Antibody Fv designs against a Chloroflexota BON domain

This site asks a binder to satisfy several kinds of chemistry at once. A helix mixes exposed hydrophobic side chains with glutamates, an adjoining loop adds more negative charge, and the neighbouring strands present amides, arginines and a tyrosine. The target is a BON domain-containing protein from Chloroflexota, possibly just one domain of it. All structures and binding outcomes here are computed, and none is measured.

Target sequence: MTMFEKEIKLLVMAALRDNPDTCTQPIRVQVRGRNIMLSGLVANENVILEAIISVESVSEFLNVYSRLMVREAEATPAYRNMTATAAV

Starting Fv: VH: QVQLKESGPGLVAPSQSLSITCTVSGFSLTLYRIHWVRQPPGKGLEWLGVIRASGTTYYNSALMSRLSINRDNSKSQVFLKLNSLQTDDTAIYYCARLPNAFNPGFAYWGQGTLVTVSA VL: DIQMTQSPASLSASVGETVTITCRASENIDKDLAWYQHKQGKSPQLLVYNADSLAEGVPSRFSGSGSGTQFSLKINSLQPEDFGSYYCQHDYNRETTFGGGTKLEIK

Predicted starting complex, target first:
Amino acid sequence: MTMFEKEIKLLVMAALRDNPDTCTQPIRVQVRGRNIMLSGLVANENVILEAIISVESVSEFLNVYSRLMVREAEATPAYRNMTATAAV
Amino acid sequence: QVQLKESGPGLVAPSQSLSITCTVSGFSLTLYRIHWVRQPPGKGLEWLGVIRASGTTYYNSALMSRLSINRDNSKSQVFLKLNSLQTDDTAIYYCARLPNAFNPGFAYWGQGTLVTVSA
Amino acid sequence: DIQMTQSPASLSASVGETVTITCRASENIDKDLAWYQHKQGKSPQLLVYNADSLAEGVPSRFSGSGSGTQFSLKINSLQPEDFGSYYCQHDYNRETTFGGGTKLEIK
Repeated sequence: MTMFEKEIKLLVMAALRDNPDTCTQPIRVQVRGRNIMLSGLVANENVILEAIISVESVSEFLNVYSRLMVREAEATPAYRNMTATAAV
Repeated sequence: QVQLKESGPGLVAPSQSLSITCTVSGFSLTLYRIHWVRQPPGKGLEWLGVIRASGTTYYNSALMSRLSINRDNSKSQVFLKLNSLQTDDTAIYYCARLPNAFNPGFAYWGQGTLVTVSA
Repeated sequence: DIQMTQSPASLSASVGETVTITCRASENIDKDLAWYQHKQGKSPQLLVYNADSLAEGVPSRFSGSGSGTQFSLKINSLQPEDFGSYYCQHDYNRETTFGGGTKLEIK
């Protein structure tokens, strides 16, 4: 990772830390040139949109992509399957 | 299956505005950017612009004064508007979900819609 | 803006020949370059992404190479279905640009 990319990564991480909606979320940042990838499991879709907006605010020349996903926090697969079968 | 489909007016008069709708299915539009590309008859592919998941847009600098792109995630639709049409805006218009530096090597294009700008 | 200069603009070749198409970027775009095939009446099809990676289902006679500002698409043992137009495209910054295209015709 170049010095340019390291600087971009620091600025992007700072922007995410400055946003109340994203600062506590487990978001990973990958930088390749001017391309930024955001990844991780986050609480809701608003966090995804806020993260993208925050990173875009760092520079208009960045390409920001997301592989962020909303966490399925409501049930474990085993417990959920038993409950779903009984309810139906 | 990921699908995109353009729906446009076919024939439009000069000086009027073009509106094309891209309807997507097989993926959640909310998290994806959509590109618009056109091909004039006998010419190459011309990138028009992109709307990002955030709603942020970027346009081809040659067209940016006449062009707008909007999205409605609840309808799985993206809209292209091109104002002040000229005859050289005649083209096949595509919407696309293009590959990027981080994702698998898949591109998804609509079938294209022909728009003819003629008096 | 990053300009993409593609050459040649047109090319005539026979089945079985090997052809090379080149694309030059006006500034460093690392490996953020894709190649597309576009046939009349069809949507463009991705051939190569990240400069040198083949898209799924693309025959191995296609290969991409390059990084920085100089890129090539090579088609070995040209087949009848390979005739059509070819485009390079970058996705390095906020804008995307296509090369001017190469029309590949049967000789």

Numbering is sequential along each chain. Binder residues are marked VH or VL, and unmarked residues belong to the target. At the start, VH CDR-H1 and CDR-H2 face the helix bearing E45, I48, L49, I52, I53 and E56. CDR-H3 lies across the strands, and VL CDR-L3 reaches E60, F61 and N63. Each design is compared with the incumbent, the best so far.

The first design makes the edit VH N100R in CDR-H3, and predicted affinity decreases. The original asparagine rests against Y65, whereas the arginine variant cannot be placed reliably on the target. A long, charged side chain may be hard to accommodate beside this strand, but there are no dependable new contacts to confirm it.

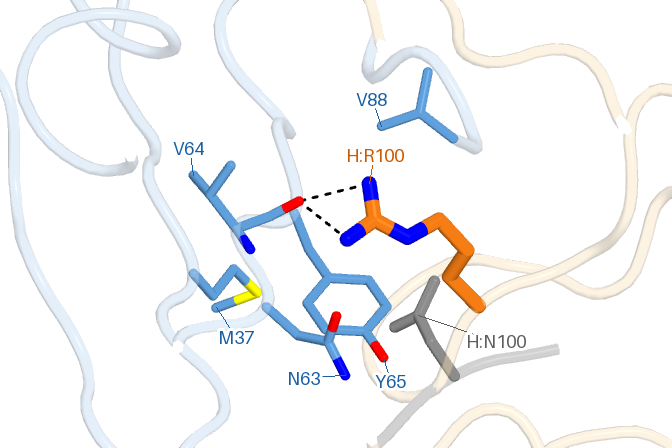
VH N100R near target M37, N63, V64 and Y65, with the old side chain gray, the new one orange and target residues blue. In every panel, a dashed line is a polar contact in that particular model; the text follows the consensus of the predictions, so the two can differ.

VH L31M, in CDR-H1, also ranks worse. Leucine sits against I48 on the helix, and with methionine the docking becomes uncertain. Both are hydrophobic, so the branched shape of leucine may matter. The starting design remains the incumbent.

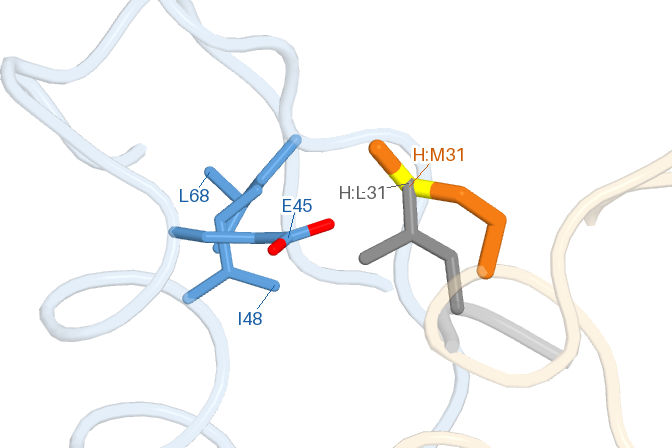
VH L31M, laid onto the earlier design's pose, near target E45 and I48.

With VH T30K and VH N100Q together, predicted binding is much stronger. The threonine only grazes E45 and L49, while lysine lies along E45 and forms a salt bridge with it. Nearby VH S28 gains a hydrogen bond to the same glutamate. Glutamine keeps the contact with Y65 and adds hydrogen bonds to N63 and the V64 backbone, plausibly because it extends the amide's reach without bringing arginine's charge and bulk. Neither edit is tested alone, so the credit cannot be divided. Both pass into the new incumbent.

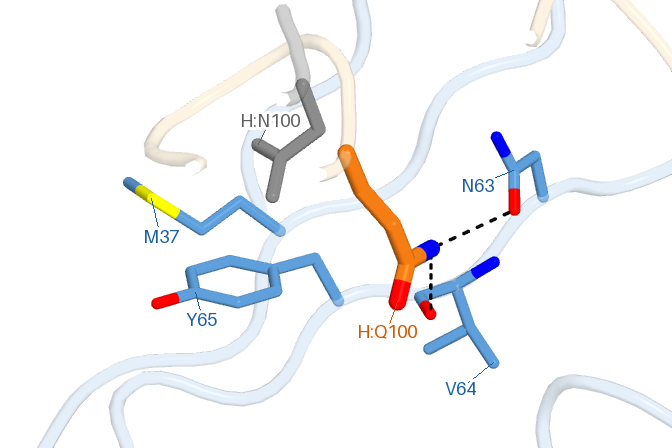
VH N100Q beside target M37, N63, V64 and Y65.

VH A53V, in CDR-H2, increases predicted affinity. Alanine hardly reaches L49 and I52, but valine settles against I52 and hydrogen-bonds to E56 through its backbone. VH S54 also gains a backbone bond to E56, and VH R52 trades its E56 salt bridge for a hydrogen bond to the E60 backbone. A modestly larger hydrophobic group seems to seat the loop better on the helix. The edit is carried forward.

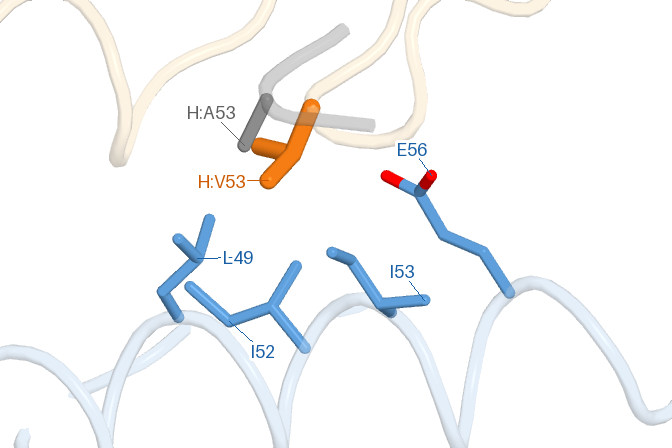
VH A53V against target L49, I52, I53 and E56.

The CDR-H1 edit VH S28R is predicted to stabilize the complex. Serine offers E45 a hydrogen bond, while arginine lies against it and makes a salt bridge, joining VH K30. VH S54 also picks up contact with I53. The acidic end of the helix appears to welcome a second positive charge, and this design becomes the incumbent.

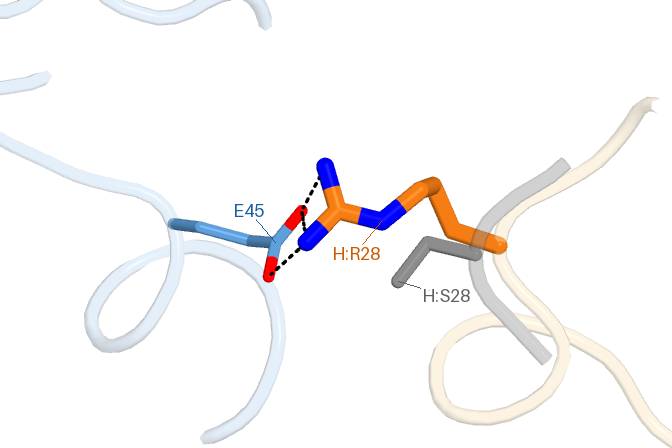
VH S28R beside target E45.

VH V53P ranks far worse. Proline still touches I52, but it has no backbone NH to donate, and the hydrogen bond to E56 disappears. VH S54 loses its own backbone bond to E56 and its contact with I53, and VH Y58 comes away from E60. New bonds from VL D32 and VL N50 to R32 do not compensate. Hydrophobic contact alone is apparently not enough here.

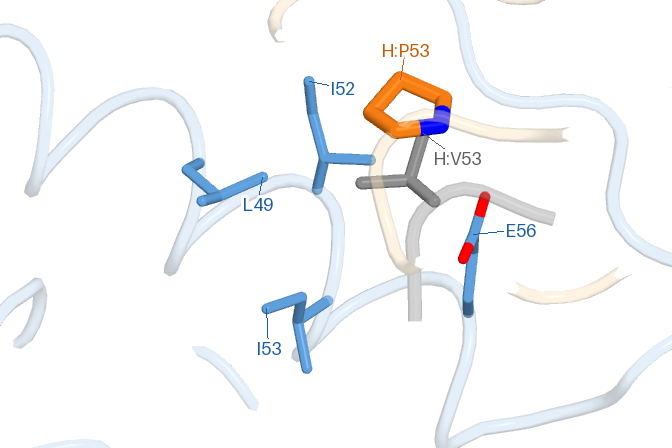
VH V53P near target L49, I52, I53 and E56.

Predicted binding weakens with VL R94N in CDR-L3. Arginine lies against E60 and F61 and forms a salt bridge with E60, whereas asparagine makes only a hydrogen bond to the E60 backbone. VH R52 also gives up its bonds to the E60 and L62 backbone and returns to a salt bridge with E56. Despite a new bond from VL N50 to R32, the looser hold on this loop probably costs more.

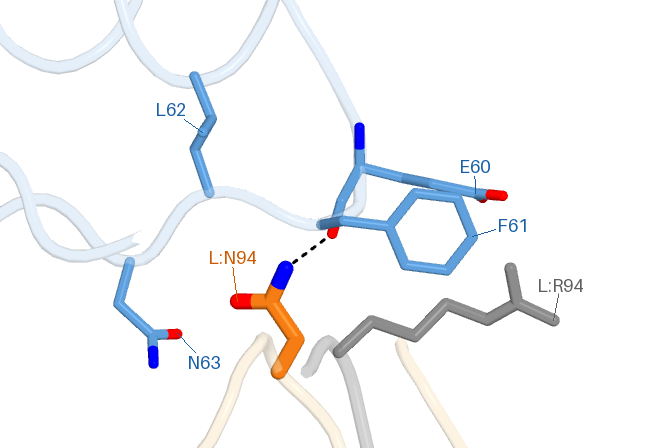
VL R94N near target E60, F61, L62 and N63.

Pairing VH V53H with VL D91S is expected to hurt badly. In the incumbent, the valine engages I52 and E56, and the aspartate's backbone bonds to N63. The double variant has no trustworthy docked arrangement. Histidine could crowd the helix, but this design alone cannot separate the two edits.

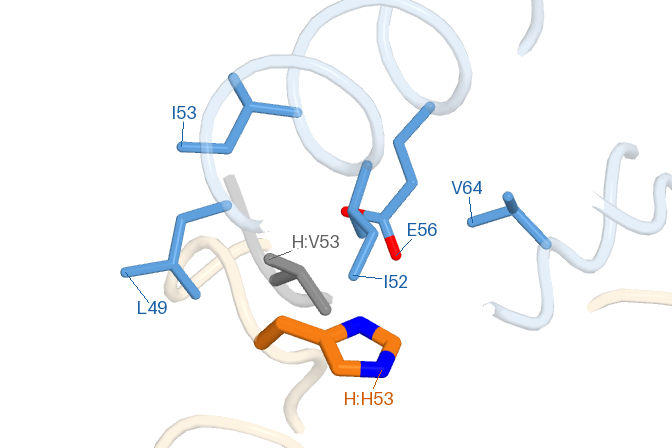
VH V53H near target L49, I52, I53 and E56.

For VH R52N, in CDR-H2, predicted affinity decreases sharply. Arginine runs past E56 to hydrogen-bond with the backbone of E60 and L62. Asparagine keeps the E56 contact but makes neither bond, presumably because it is too short. CDR-H3 suffers too, as VH Q100 loses its bond to V64 and VH N103 its contact with Y65. Added bonds from VH Y58 to the E60 backbone and VL N50 to R32 do not rescue it.

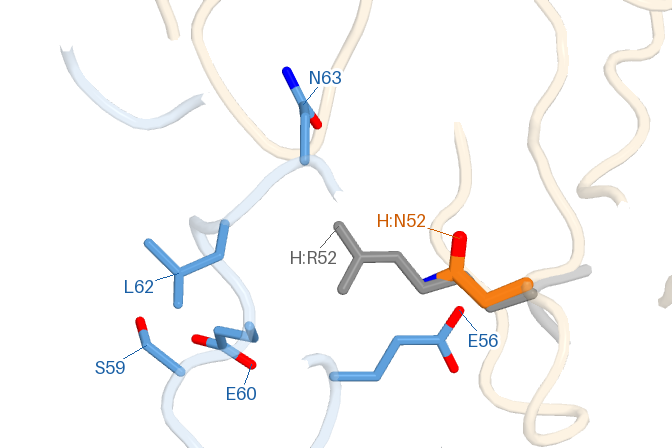
VH R52N near target E56, E60 and L62.

VL N93I, in CDR-L3, ranks worse. Asparagine only brushes F61 and N63, while isoleucine makes fuller contact with F61, and VH S54 loses its contact with I53. These small changes do not clearly explain the result, but they show that adding a hydrophobic contact need not help.

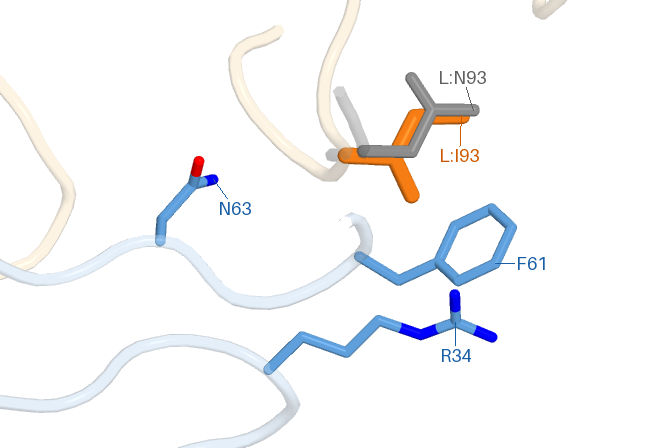
VL N93I near target R34, F61 and N63.

VH V53F is predicted to destabilize the complex severely. In place of valine's fit against I52 and backbone bond to E56, the model finds no reliable placement. Together with the histidine design, this suggests that an aromatic ring is too large for the space beside the helix.

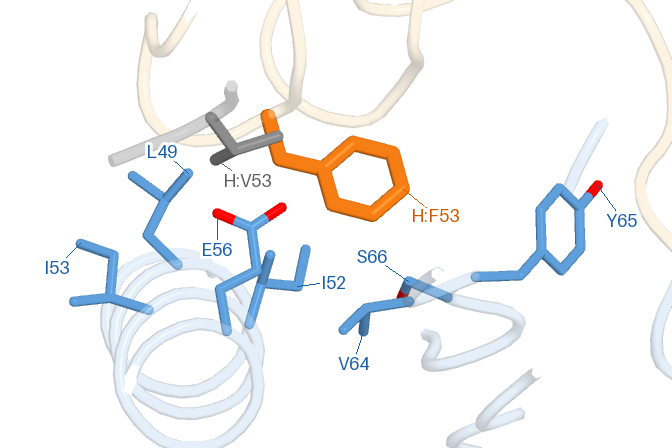
VH V53F near target L49, I52, I53 and E56.

With VH R52L, predicted binding is weaker. Leucine preserves the contact with E56 but cannot hydrogen-bond to the E60 and L62 backbone, and the salt bridge between VL R94 and E60 is lost as well. The drop is smaller than with asparagine, perhaps because leucine better mimics arginine's aliphatic stem.

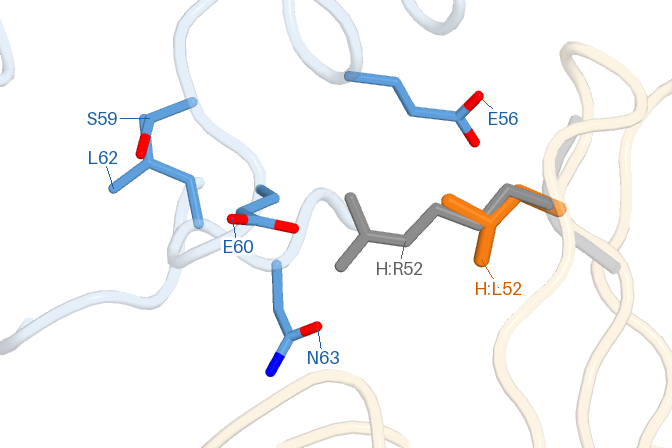
VH R52L near target E56, E60 and L62.

VH R52S ranks far below the incumbent. Serine hydrogen-bonds to E56 but leaves arginine's backbone partners out of reach. VL R94 exchanges its E60 salt bridge for a bond to that residue's backbone, and VH S54 loses I53, though VH F102 gains contact with V31. All three replacements keep some contact with E56, so arginine's value probably lies in reaching the loop beyond it.

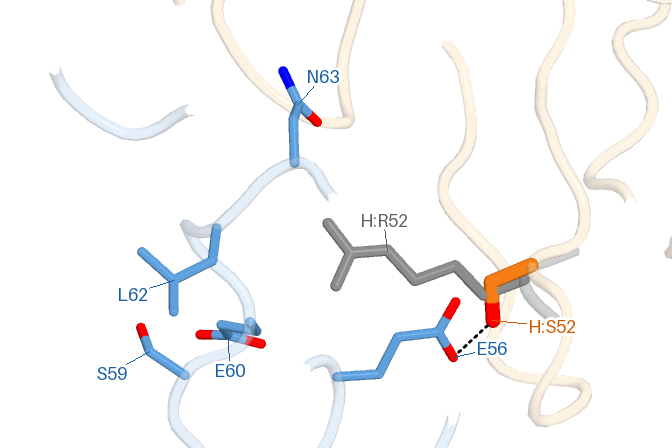
VH R52S near target E56, E60 and L62.

VL N93S leaves predicted affinity essentially unchanged. Like asparagine, serine merely skims F61 and N63, and it also passes close to R34. Either small polar residue seems acceptable at this peripheral position, and the incumbent stays.

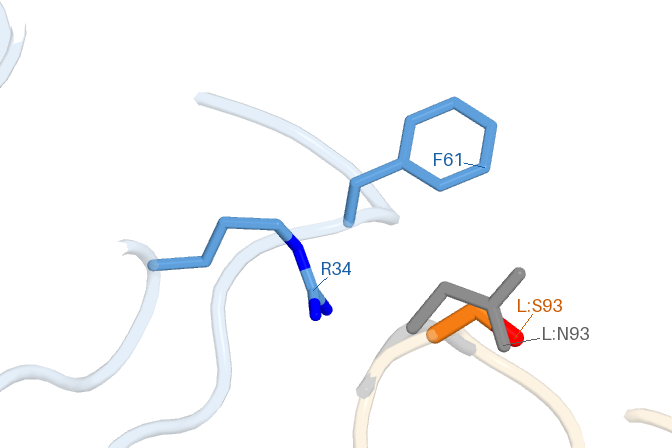
VL N93S near target R34 and F61.

VL D91S by itself, in CDR-L3, is expected to hurt. Its backbone bond to N63 survives, so the local contact does not explain the loss. The effect may be indirect, since VH R52 leaves the E60 and L62 backbone for a salt bridge and a hydrogen bond with E56. This decline is milder than that of the earlier pair, which suggests that VH V53H added damage of its own.

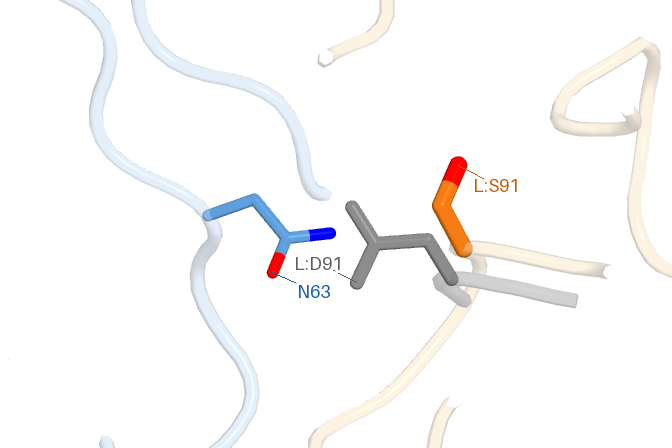
VL D91S beside target N63.

The best design overall carries VH S28R, T30K, A53V and N100Q, with VL unchanged. It ranks far better than the start, and its interface is predicted with confidence.

Final Fv: VH: QVQLKESGPGLVAPSQSLSITCTVSGFRLKLYRIHWVRQPPGKGLEWLGVIRVSGTTYYNSALMSRLSINRDNSKSQVFLKLNSLQTDDTAIYYCARLPQAFNPGFAYWGQGTLVTVSA VL: DIQMTQSPASLSASVGETVTITCRASENIDKDLAWYQHKQGKSPQLLVYNADSLAEGVPSRFSGSGSGTQFSLKINSLQPEDFGSYYCQHDYNRETTFGGGTKLEIK

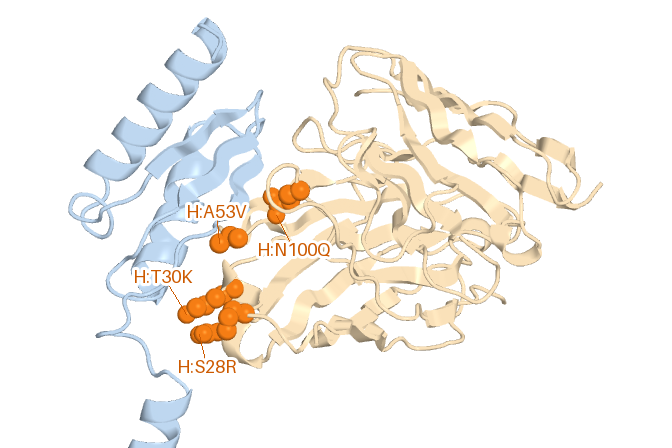
The final complex, with the target pale blue, the binder pale orange and side chains that differ from the start as orange spheres.

Along the helix, the predictions favor positive charge facing E45, supplied by VH R28 and K30, and branched aliphatic side chains on the hydrophobic patch. VH L31 covers I48, L49 and I52, while VH V53 meets I52 and leaves its backbone free to bond with E56 alongside VH S54. At the loop they favor long arginines: VH R52 for the E60 and L62 backbone, and VL R94 for the E60 side chain and F61. On the strands, the favored design sets the neutral amide of VH Q100 against V64 and Y65. VH F102 spans Q30, R32, N35, I36, M37 and Y65, although no edit tests it.

The predictions also favor keeping aspartate at VL 91 and a small polar residue, rather than isoleucine, at VL 93. They argue against proline or aromatic rings at VH 53, methionine at VH 31, arginine at VH 100, and shorter, uncharged replacements for either arginine that holds the loop.